# Antibody substitutions against a Mangrovibacterium sigma factor

The target is a Sigma-70 family RNA polymerase sigma factor from Mangrovibacterium, a type of protein that directs the polymerase to promoters. The binder is an antibody Fv. All structures and binding changes here come from computation, not from measurement.

Target sequence: MLKEGNHDYFLWKRIKAGNGQAFQELYDRYADILFSFGMVYSRDRELVKDCIHDLIFDLYKYRKNLAENDNIRNYLFKSLKRKVLASAKKNLRLVYSENLTQETGNELRETDADENEDQQDQLSRINRLIGQLPEKQREILNLKFQLEMPYHEISGIMDISVESVRTSVYRSIKTIREQLEGKDMILFFVLMKEYSQLN

Starting heavy and light chains: VH: EVQLVQSGRGLVRPGGSLRLSCAASGFEEDDDLLSWVRQGPGMGLEWVSTILEIFESTYYVDSVKGRFTISRDNSKDTLFLHMTSLRAEDTAVYYCAKMFVGTPRRGDRDSWGQGTLVTVSS VL: DIVMTQSPSTLSASVGDRVTITCRASQSINSYLAWYQQKPGKAPKLLMYKASNLYTGVPSRFSGSGSGTEFTLTISSLQTDDFATYYCQKITTDDLTFGPGTKVEIK

Folding the sequences together gives this model.
């Protein structure tokens, strides 16, 4: 019933004690979900993998400073988010610095080609509407629908109240519903389950 | 693990009313596509109704619009189909179901109730 | 409204046969189509999701293909357990319409 919570508690104690088997168990248990989580914030698969390995290494290196009874899932997700965002920002700065002498006006390939409207109009329209939501709203939607996180877990990751998470989800859905005039809401739901904003 | 358990059987006269229920053990979030599907004697499957509560949206096949209402009790994880103005052609086995969208996640299951026979007869 | 059709409506086959069932949508539904198997007196069981993906625990002799408006379910070597009725279902617009079904019978 709540055996995963108890298992994580004992796993955390063994991590703090420096048990090598515990670190392997942590990796085996969390690596896949951490990877999926990190991909919300960066499309660079290798960057996300490196951040996961750095996270595990930092847990070992600084294990004596870890709090006794913290929520291990929340700690891992928040720590990975910080690492991925920091690494992504660093990589952007390095690219900018290396290109100072050759900054070119790059036009990303625009996918706003409307010649597909007769075939996939509703799908393309809904994807555009989701992409136009404020960044924080898109993050919450990805965590809620793509990763299927409960509201209280999203609340812990983003350091906002559960009520604020619920309100953000409601407002995002309302915005899209108004733009669609209440039509195609099942298709919108399907796309929310599969949408990736930061890919 | 979620299971869908239906309750009741219905024998009702034309014009009558009936409420079907479907309980989900351990079901806590309401962001799934919960649906009713029916099958008349010797007939194929017919989608009847879907609730997507997080979107405050309900959907019905045309033949039941205005007569059937899908709803959910948030405190008990129970799905309902309230049927009024019943007709002979509403005679069917009614299934509740959790419809998958996209790729099933770990722990997700294809979930159908066992079926409830509703007979509308004079 | 998107109309779903299936062909054939009934199919007679022997164990070991390759069986193909077709589902058509009147407008594109991309790949948002599911396949179900139903035996008499039982609830339907999911076989395929998103047109071509095999649901957990379904034998590998089942396969699905297609996108847009035309979809097929194929059983590569029919077994005794496969005599049943098969339904496609669209999961796109605001109705979740089933196809009319294809009954696979023993020859």
């Amino acid at each position: 019933m709540l055996k995963e919570g108890n298992h994580d508690y004992f796993l955390w104690k063994r991590i703090k004690a420096g048990n090598g088997q515990a670190f392997q168990e942590l990796y085996d248990r969390y690596a896949d979900i951490l990877f999926s989580f990190g991909m919300v914030y960066s499309r660079d698969r290798e960057l996300v993998k490196d951040c996961i390995h750095d996270l595990i290494f930092d847990l070992y290196k600084y294990r004596k400073n870890l709090a006794e009874n913290d929520n291990i899932r929340n700690y891992l997700f928040k720590s990975l988010k910080r690492k991925v965002l920091a690494s992504a920002k660093k990589n952007l700065r390095l690219v900018y610095s290396e290109n100072l002498t050759q900054e070119t006006g790059n036009e990303l390939r625009e996918t706003d080609a409307d010649e597909n409207e007769d075939q996939q109009d509703q799908l393309s329209r809904i994807n555009r509407l989701i992409g136009q939501l404020p960044e924080k709203q898109r993050e919450i939607l990805n965590l809620k629908f793509q990763l299927e996180m409960p509201y209280h877990e999203i609340s812990g990751i983003m350091d906002i109240s559960v009520e604020s998470v619920r309100t953000s989800v409601y407002r995002s859905i309302k915005t899209i519903r108004e733009q669609l005039e209440g039509k195609d809401m099942i298709l919108f739901f399907v796309l929310m389950k599969e949408y990736s904003q930061l890919n | 693990e979620v299971q869908l358990v239906q309750s009741g059987r219905g024998l009702v006269r034309p014009g009558g009313s009936l409420r079907l229920s479907c309980a989900a053990s351990g079901f806590e979030e309401d962001d799934d596509l919960l649906s009713w599907v029916r099958q008349g004697p010797g007939m194929g499957l017919e989608w009847v109704s879907t609730i997507l509560e997080i979107f405050e949206s309900t959907y019905y096949v045309d033949s039941v619009k205005g007569r059937f209402t899908i709803s959910r009790d948030n405190s008990k994880d129970t799905l309902f189909l309230h049927m009024t103005s019943l007709r002979a052609e509403d005679t069917a086995v009614y299934y509740c179901a959790k419809m998958f969208v996209g790729t099933p996640r770990r722990g997700d299951r294809d979930s159908w109730g066992q079926g409830t026979l509703v007979t509308v007869s004079s | 409204d998107i109309v779903m059709t299936q062909s054939p409506s009934t199919l007679s086959a022997s164990v070991g046969d390759r069986v193909t069932i077709t589902c058509r949508a009147s407008q594109s539904i991309n790949s948002y189509l599911a396949w179900y198997q139903q035996k008499p007196g039982k609830a339907p069981k999911l076989l395929m999701y998103k047109a071509s993906n095999l649901y957990t625990g379904v034998p590998s002799r089942f396969s699905g293909s297609g996108s847009g408006t035309e979809f097929t379910l194929t059983i590569s070597s029919l077994q005794t357990d496969d005599f049943a009725t098969y339904y496609c279902q669209k999961i796109t617009t605001d109705d979740l319409t089933f196809g009319p079904g294809t009954k696979v019978e023993i020859k």

The site is mostly helical. Target Phe145, Ile173 and the stretch from Met185 to Val190 offer a hydrophobic surface, bordered by charged residues including Lys144, Glu148, Arg177, Lys193 and Glu194. Numbering runs sequentially along each chain, without an antibody scheme. Binder residues are labelled heavy or light, and the starting design is the first lead.

## Heavy Leu33Glu + heavy Asp108Tyr

Heavy Leu33 rests against target Ile186 and Phe189, while heavy Asp108 sits near the similarly charged target Glu148. Predicted affinity falls sharply, and the candidate cannot be placed reliably on the target. Burying a carboxylate against hydrophobic residues is a plausible cause, though the tyrosine may contribute.

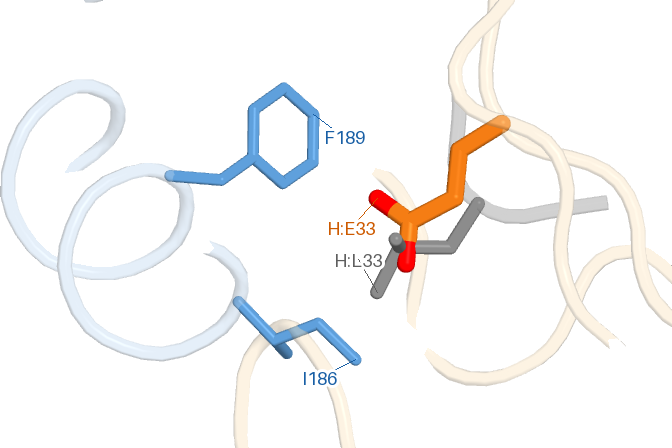
Heavy Leu33Glu laid onto the earlier pose beside target Ile186 and Phe189, with the old side chain gray, the new one orange and target residues blue. In every panel, a dashed line is a polar contact in that particular model; only those that persist from model to model count as bonds in the text.

## Heavy Phe55Leu + heavy Arg105Phe

Heavy Phe55 contacts target Ile173, Met185, Phe188 and Phe189, with a backbone hydrogen bond to Arg177. Heavy Arg105 forms a salt bridge with target Glu148 and bonds to the Lys193 backbone. The candidate comes out ahead in the prediction and becomes the current lead.

The binder repositions, with heavy Leu55 keeping its predecessor's partners except Phe189. Heavy Phe105 meets target Ile33, Leu147, Glu148 and Met149. Covering this largely nonpolar patch may be worth more than the salt bridge, but the substitutions' effects cannot be separated.

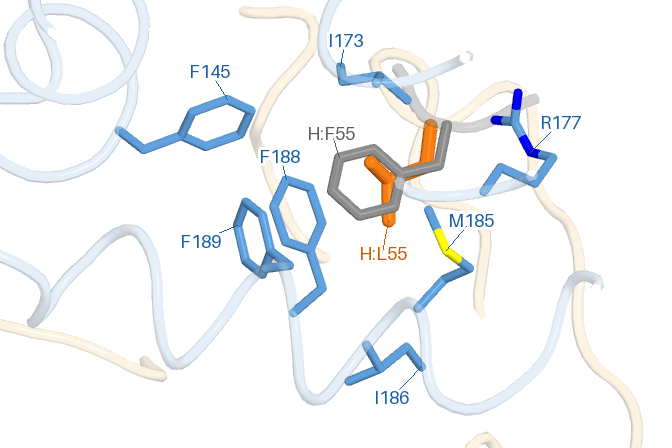
Heavy Phe55Leu among target Ile173, Arg177, Met185, Phe188 and Phe189.

## Heavy Ile54Val + heavy Asp108Glu

Heavy Ile54 lies against target Lys144, Phe145, Val169 and Ile173, and heavy Asp108 is still near Glu148. Computed binding goes down. In a rearranged complex, heavy Val54 touches only target Phe189, while heavy Glu108 pairs with Lys193. The shorter valine probably fills the hydrophobic recess less well, and the new salt bridge does not rescue the candidate.

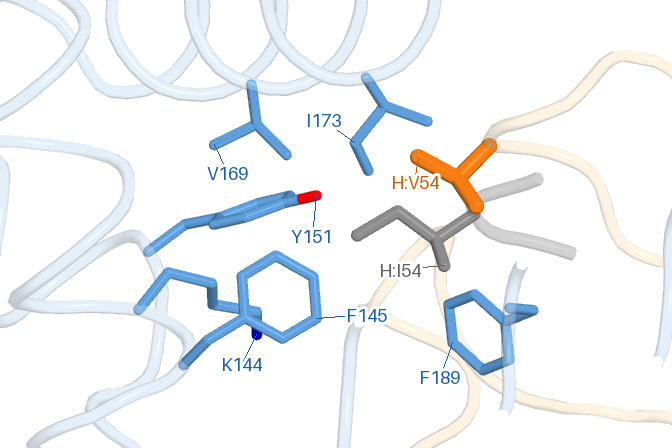
Heavy Ile54Val with target Lys144, Phe145, Val169, Ile173 and Phe189.

## Heavy Leu52Phe + light Thr93Ser

Heavy Leu52 contacts target Phe189, and light Thr93 grazes Asp184 and Ile186. This pair underperforms in silico. Heavy Phe52 finds no additional partner, light Ser93 remains peripheral, and heavy Asp31 loses its salt bridge to target Lys193. The ring may be too bulky here, although the contacts do not settle it.

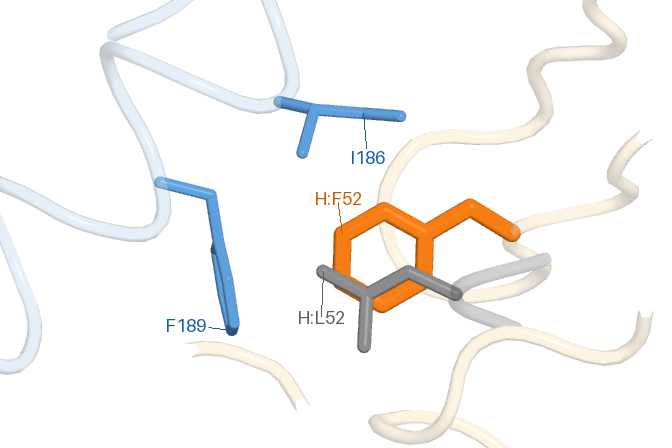
Heavy Leu52Phe beside target Ile186 and Phe189.

## Light Tyr32Trp + light Asp94Asn

Light Tyr32 covers target Leu187, Val190 and Leu191 and hydrogen-bonds to Glu194. Light Asp94 bonds to the target backbone from Asp184 to Ile186. Predicted affinity falls.

Light Trp32 retains the nonpolar contacts but loses the hydrogen bond, and light Asn94 bonds to the backbone of target Gly182 and Met185. The binder also moves, drawing heavy Ile54 off target Val169. The larger ring and missing hydroxyl may be responsible.

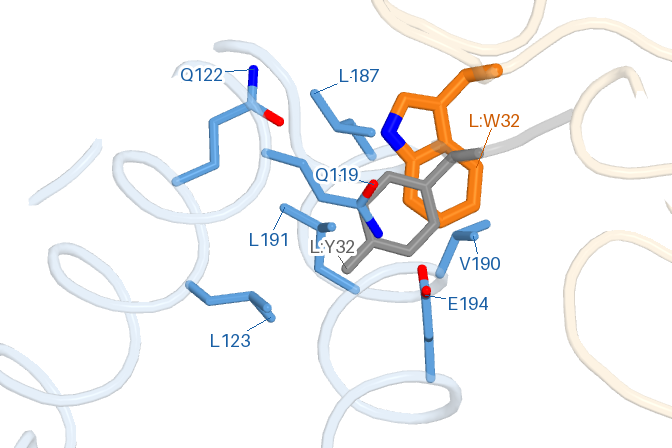
Light Tyr32Trp with target Leu187, Val190, Leu191 and Glu194.

## Heavy Leu55Pro + heavy Phe105Val

Heavy Leu55 sits among target Ile173, Met185 and Phe188, and heavy Phe105 covers the patch around Ile33 and Leu147. The candidate falls far behind in the prediction, with no dependable bound arrangement. Both replacements shrink hydrophobic contact residues, and proline could also distort the backbone that bonds to target Arg177.

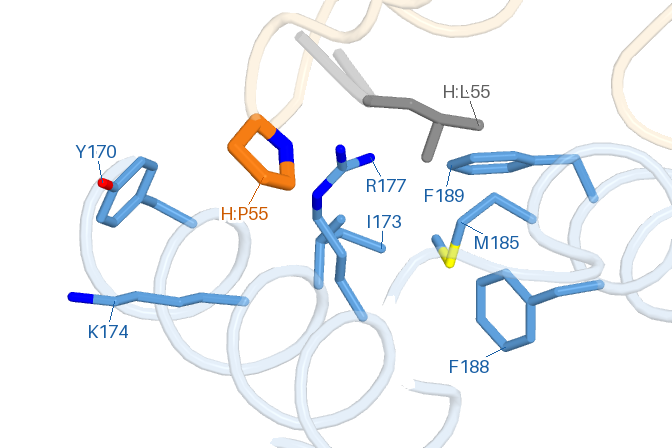
Heavy Leu55Pro near target Ile173, Arg177, Met185 and Phe188.

## Heavy Thr103Asp + light Thr93Trp

Both threonines are marginal, with heavy Thr103 near target Glu148 and Lys193, and light Thr93 near Asp184 and Ile186. Computed binding drops steeply. Heavy Asp103 has no consistent partner, light Trp93 reaches target Gln119, and a change in docking pulls heavy Leu52 off Phe189 and heavy Leu55 off Met185. Bulk or charge at the rim apparently can disturb the core.

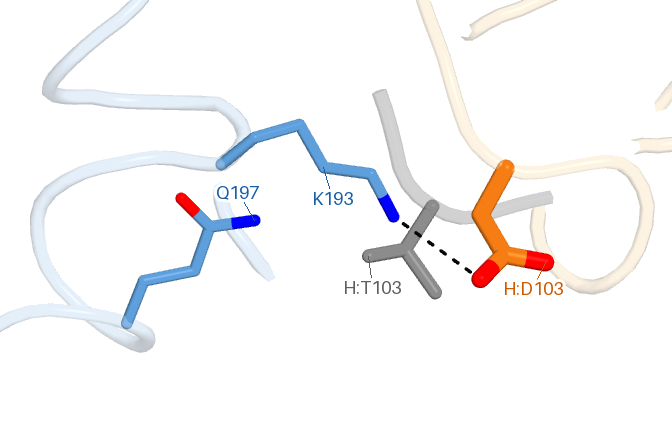
Heavy Thr103Asp with target Lys193 and Gln197.

## Light Thr93Asn + light Asp94Asn

Light Thr93 skims the target, while light Asp94 bonds to the backbone from Asp184 to Ile186. Predicted affinity is essentially unchanged, so the current lead stays. Light Asn93 remains marginal, and light Asn94 bonds to the backbone of target Gly182, Met185 and Ile186. An amide seems able to replace the carboxylate here, which points toward the tryptophan in the earlier Tyr32Trp pairing.

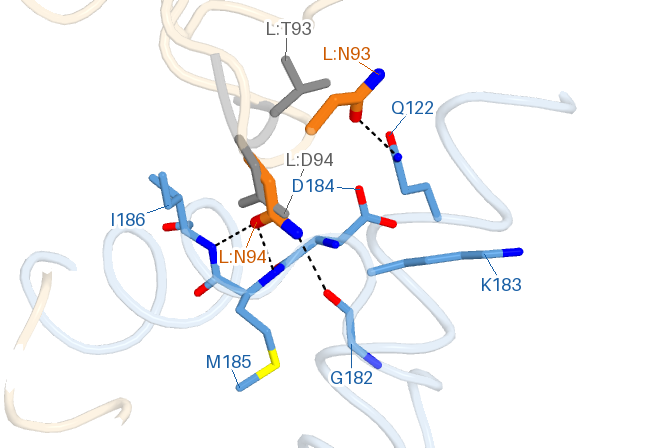
Light Thr93Asn + light Asp94Asn near target Gln122 and the stretch from Gly182 to Ile186.

## Heavy Arg106Phe + light Asn30Gln

Heavy Arg106 holds target Glu148 through a salt bridge and a bond to its backbone, and light Asn30 brushes Leu123. In silico, the candidate underperforms by a wide margin. Heavy Phe106 lies along target Leu147 to Pro150, and light Gln30 touches Gln119. The added nonpolar contact probably cannot replace the polar bonds to Glu148, though the glutamine may share the blame.

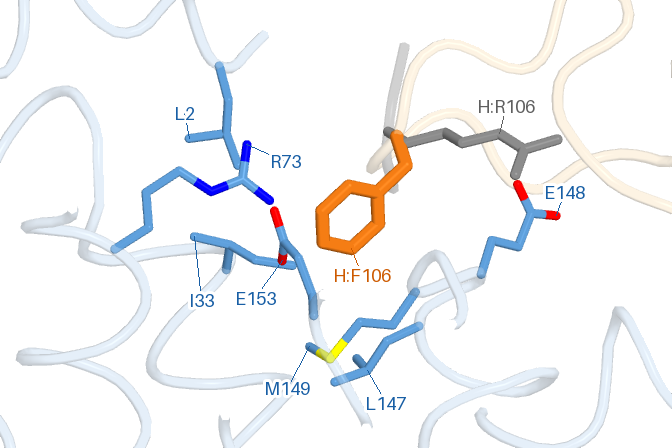
Heavy Arg106Phe near target Leu147, Glu148 and Met149.

## Heavy Pro104Arg + light Asp94Asn

Heavy Pro104 makes no lasting contact, and light Asp94 bonds to the target backbone from Asp184 to Ile186. Predicted affinity rises, and both substitutions enter the current lead.

Heavy Arg104 hydrogen-bonds to target Ser36, and the backbone of heavy residues 104 to 106 now bonds to Glu148. Light Asn94 engages the backbone of target Gly182 and Met185. Removing proline frees a backbone NH and may let the loop settle around Glu148, although this candidate does not isolate that effect.

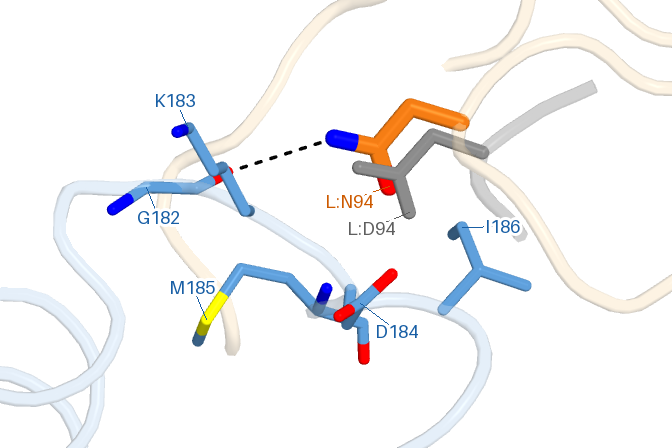
Light Asp94Asn beside target Gly182, Asp184, Met185 and Ile186.

## Heavy Glu56Arg + heavy Phe105Tyr

Heavy Glu56 leans on target Tyr170, while heavy Phe105 contacts Asp32, Ile33, Ser36 and Leu147. The pair comes out behind in the prediction. Heavy Arg56 still meets Tyr170, but heavy Tyr105 touches only Glu148. The hydroxyl may keep the ring out of its patch, and the charge reversal could also carry a cost.

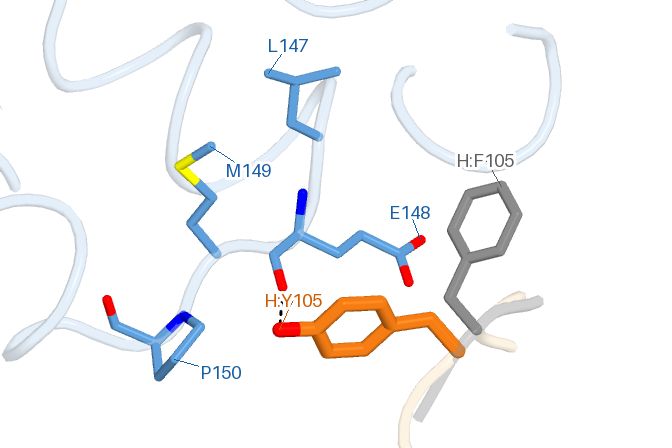
Heavy Phe105Tyr, with the old binder laid onto the new pose, near target Leu147, Glu148, Met149 and Pro150.

## Heavy Arg104Lys + light Tyr32His

Heavy Arg104 bonds to target Ser36 and Glu148. Light Tyr32 contacts target Leu187 and Val190 and bonds to Glu194. Computed binding holds about level, and neither substitution is kept.

Heavy Lys104 loses Ser36 but preserves the backbone bond to Glu148. Light His32 touches less surface yet still bonds to Glu194, unlike tryptophan. These retained hydrogen bonds may matter more than the lost contacts.

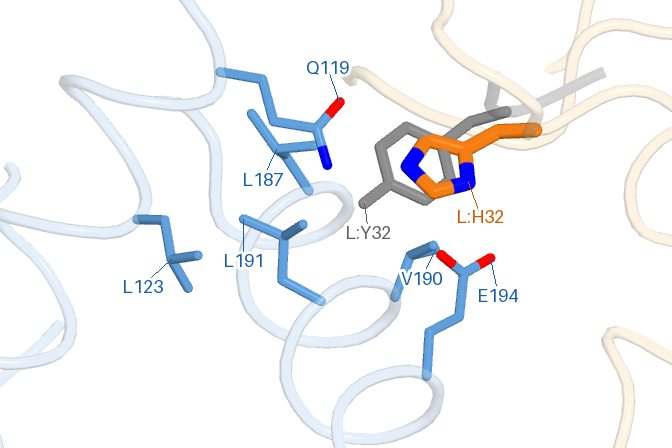
Light Tyr32His with target Leu187, Val190 and Glu194.

## Heavy Asp30Arg + heavy Gly102Ser

Heavy Asp30 forms a salt bridge with target Lys144 and hydrogen bonds with Tyr151 and Tyr170. Heavy Gly102 lies loosely by target Glu148 and Lys193. Predicted affinity declines.

Heavy Arg30 finds no stable partner, plausibly because Lys144 repels it. Heavy Ser102 gains a bond to target Glu194, but heavy residues 104 and 105 lose their backbone bonds to Glu148. Either disruption could account for the result.

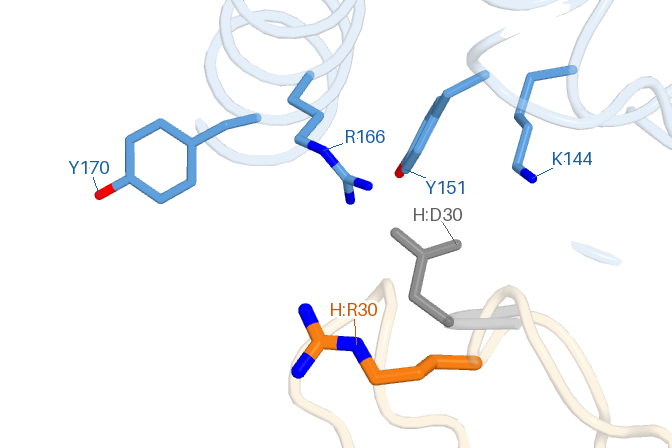
Heavy Asp30Arg with target Lys144, Tyr151, Arg166 and Tyr170.

## Heavy Arg104Ser + light Asn94Asp

Heavy Arg104 engages target Ser36 and Glu148, and light Asn94 the backbone of Gly182 and Met185. The candidate roughly ties in the prediction, leaving the current lead in place. Heavy Ser104 bonds to Glu148, and light Asp94 recovers its original backbone partners. Arginine thus seems dispensable, suggesting that the earlier gain owes more to losing proline than to adding charge.

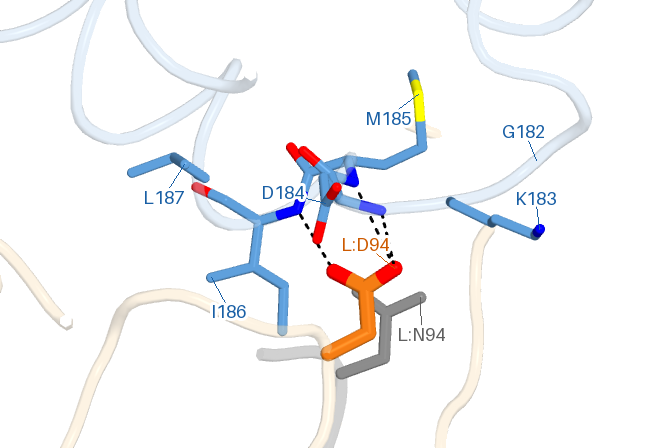
Light Asn94Asp alongside the target stretch from Gly182 to Leu187.

## Heavy Glu29Thr + heavy Thr103Ile

Heavy Glu29 now only grazes target Lys144, and heavy Thr103 skims Glu148 and Lys193. Computed binding goes down. Heavy Thr29 has no regular partner, heavy Ile103 stays marginal, and heavy Arg104 loses its backbone bond to Glu148. A bulkier side chain at 103 may hinder the loop's fit.

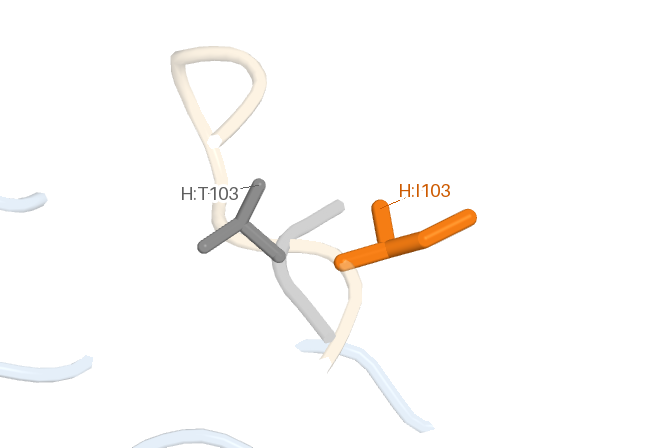
Heavy Thr103Ile, with the old binder laid onto the new pose and no target residue near enough to draw.

## Heavy Thr103Gly + light Thr92Pro

Heavy Thr103 sits at the fringe by target Glu148 and Lys193, as light Thr92 does by Leu187. This candidate outperforms the current lead in silico and replaces it.

Both new residues remain peripheral, but light Tyr32 gains contact with target Leu123 and light Leu96 regains Ile186. Direct contacts at the substituted positions explain little. Glycine may ease a turn in the heavy loop, while proline may stiffen the light loop.

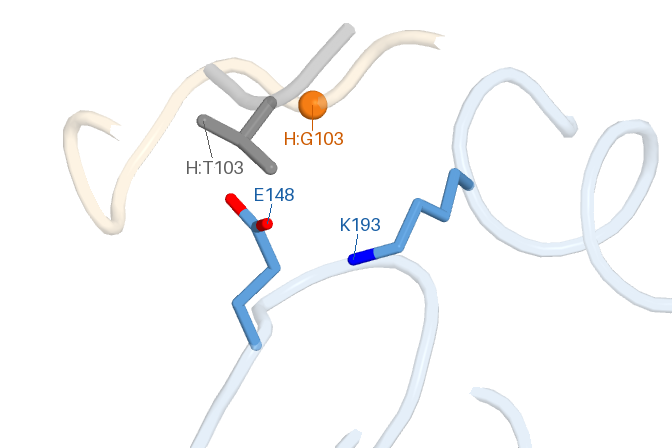
Heavy Thr103Gly near target Glu148 and Lys193.

## Heavy Glu29Met + heavy Leu52Tyr

Heavy Glu29 has no persistent contact, and heavy Leu52 rests on target Phe189. Predicted affinity falls a long way. Heavy Met29 remains unengaged and heavy Tyr52 still meets Phe189, but heavy Asp30 loses its bond to target Tyr151, heavy Leu55 leaves Met185, and heavy Glu56 leaves Tyr170. As with phenylalanine, a ring at 52 may crowd its neighbours.

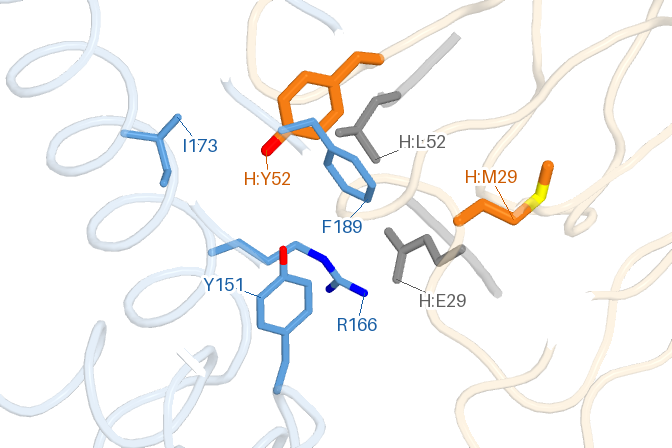
Heavy Glu29Met + heavy Leu52Tyr with target Tyr151, Arg166, Ile173 and Phe189.

## The resulting design and the target's preferences

The best design overall carries heavy Phe55Leu + Thr103Gly + Pro104Arg + Arg105Phe and light Thr92Pro + Asp94Asn. Its predicted binding is far stronger than the starting design's, and its interface is modelled with confidence.

Final heavy and light chains: VH: EVQLVQSGRGLVRPGGSLRLSCAASGFEEDDDLLSWVRQGPGMGLEWVSTILEILESTYYVDSVKGRFTISRDNSKDTLFLHMTSLRAEDTAVYYCAKMFVGGRFRGDRDSWGQGTLVTVSS VL: DIVMTQSPSTLSASVGDRVTITCRASQSINSYLAWYQQKPGKAPKLLMYKASNLYTGVPSRFSGSGSGTEFTLTISSLQTDDFATYYCQKIPTNDLTFGPGTKVEIK

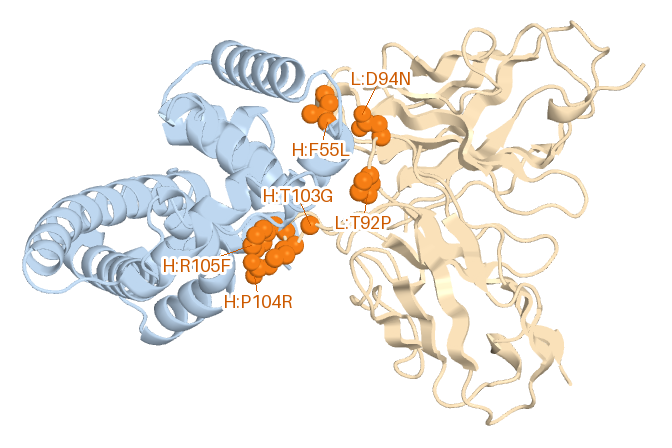
The whole final complex, with the target pale blue, the binder pale orange and side chains that differ from the start as orange spheres.

Because substitutions came in pairs, preferences at single positions are inferences. The predictions favor aliphatic side chains on the hydrophobic core: heavy Leu33 on target Ile186, heavy Leu52 on Phe189, heavy Ile54 by Phe145 and Val169, and heavy Leu55 among Ile173, Met185 and Phe188. Heavy Phe105 suits the separate patch at target Ile33 and Leu147.

Around these, the predictions favor an acidic heavy Asp30 near target Lys144 and Tyr151, and a heavy loop that can bond to Glu148, with glycine at 103, arginine, lysine or serine at 104, and arginine at 106. Light 32 suits tyrosine or histidine bonding to target Glu194. Light 94 accepts asparagine or aspartate against the backbone around target Met185, with proline nearby at light 92.

The predictions argue against charge at heavy 33, rings at heavy 52 or 106, valine at heavy 54, proline at heavy 55 or 104, and valine or tyrosine at heavy 105. They also disfavor arginine at heavy 30, aspartate or isoleucine at heavy 103, and tryptophan at light 32 or 93.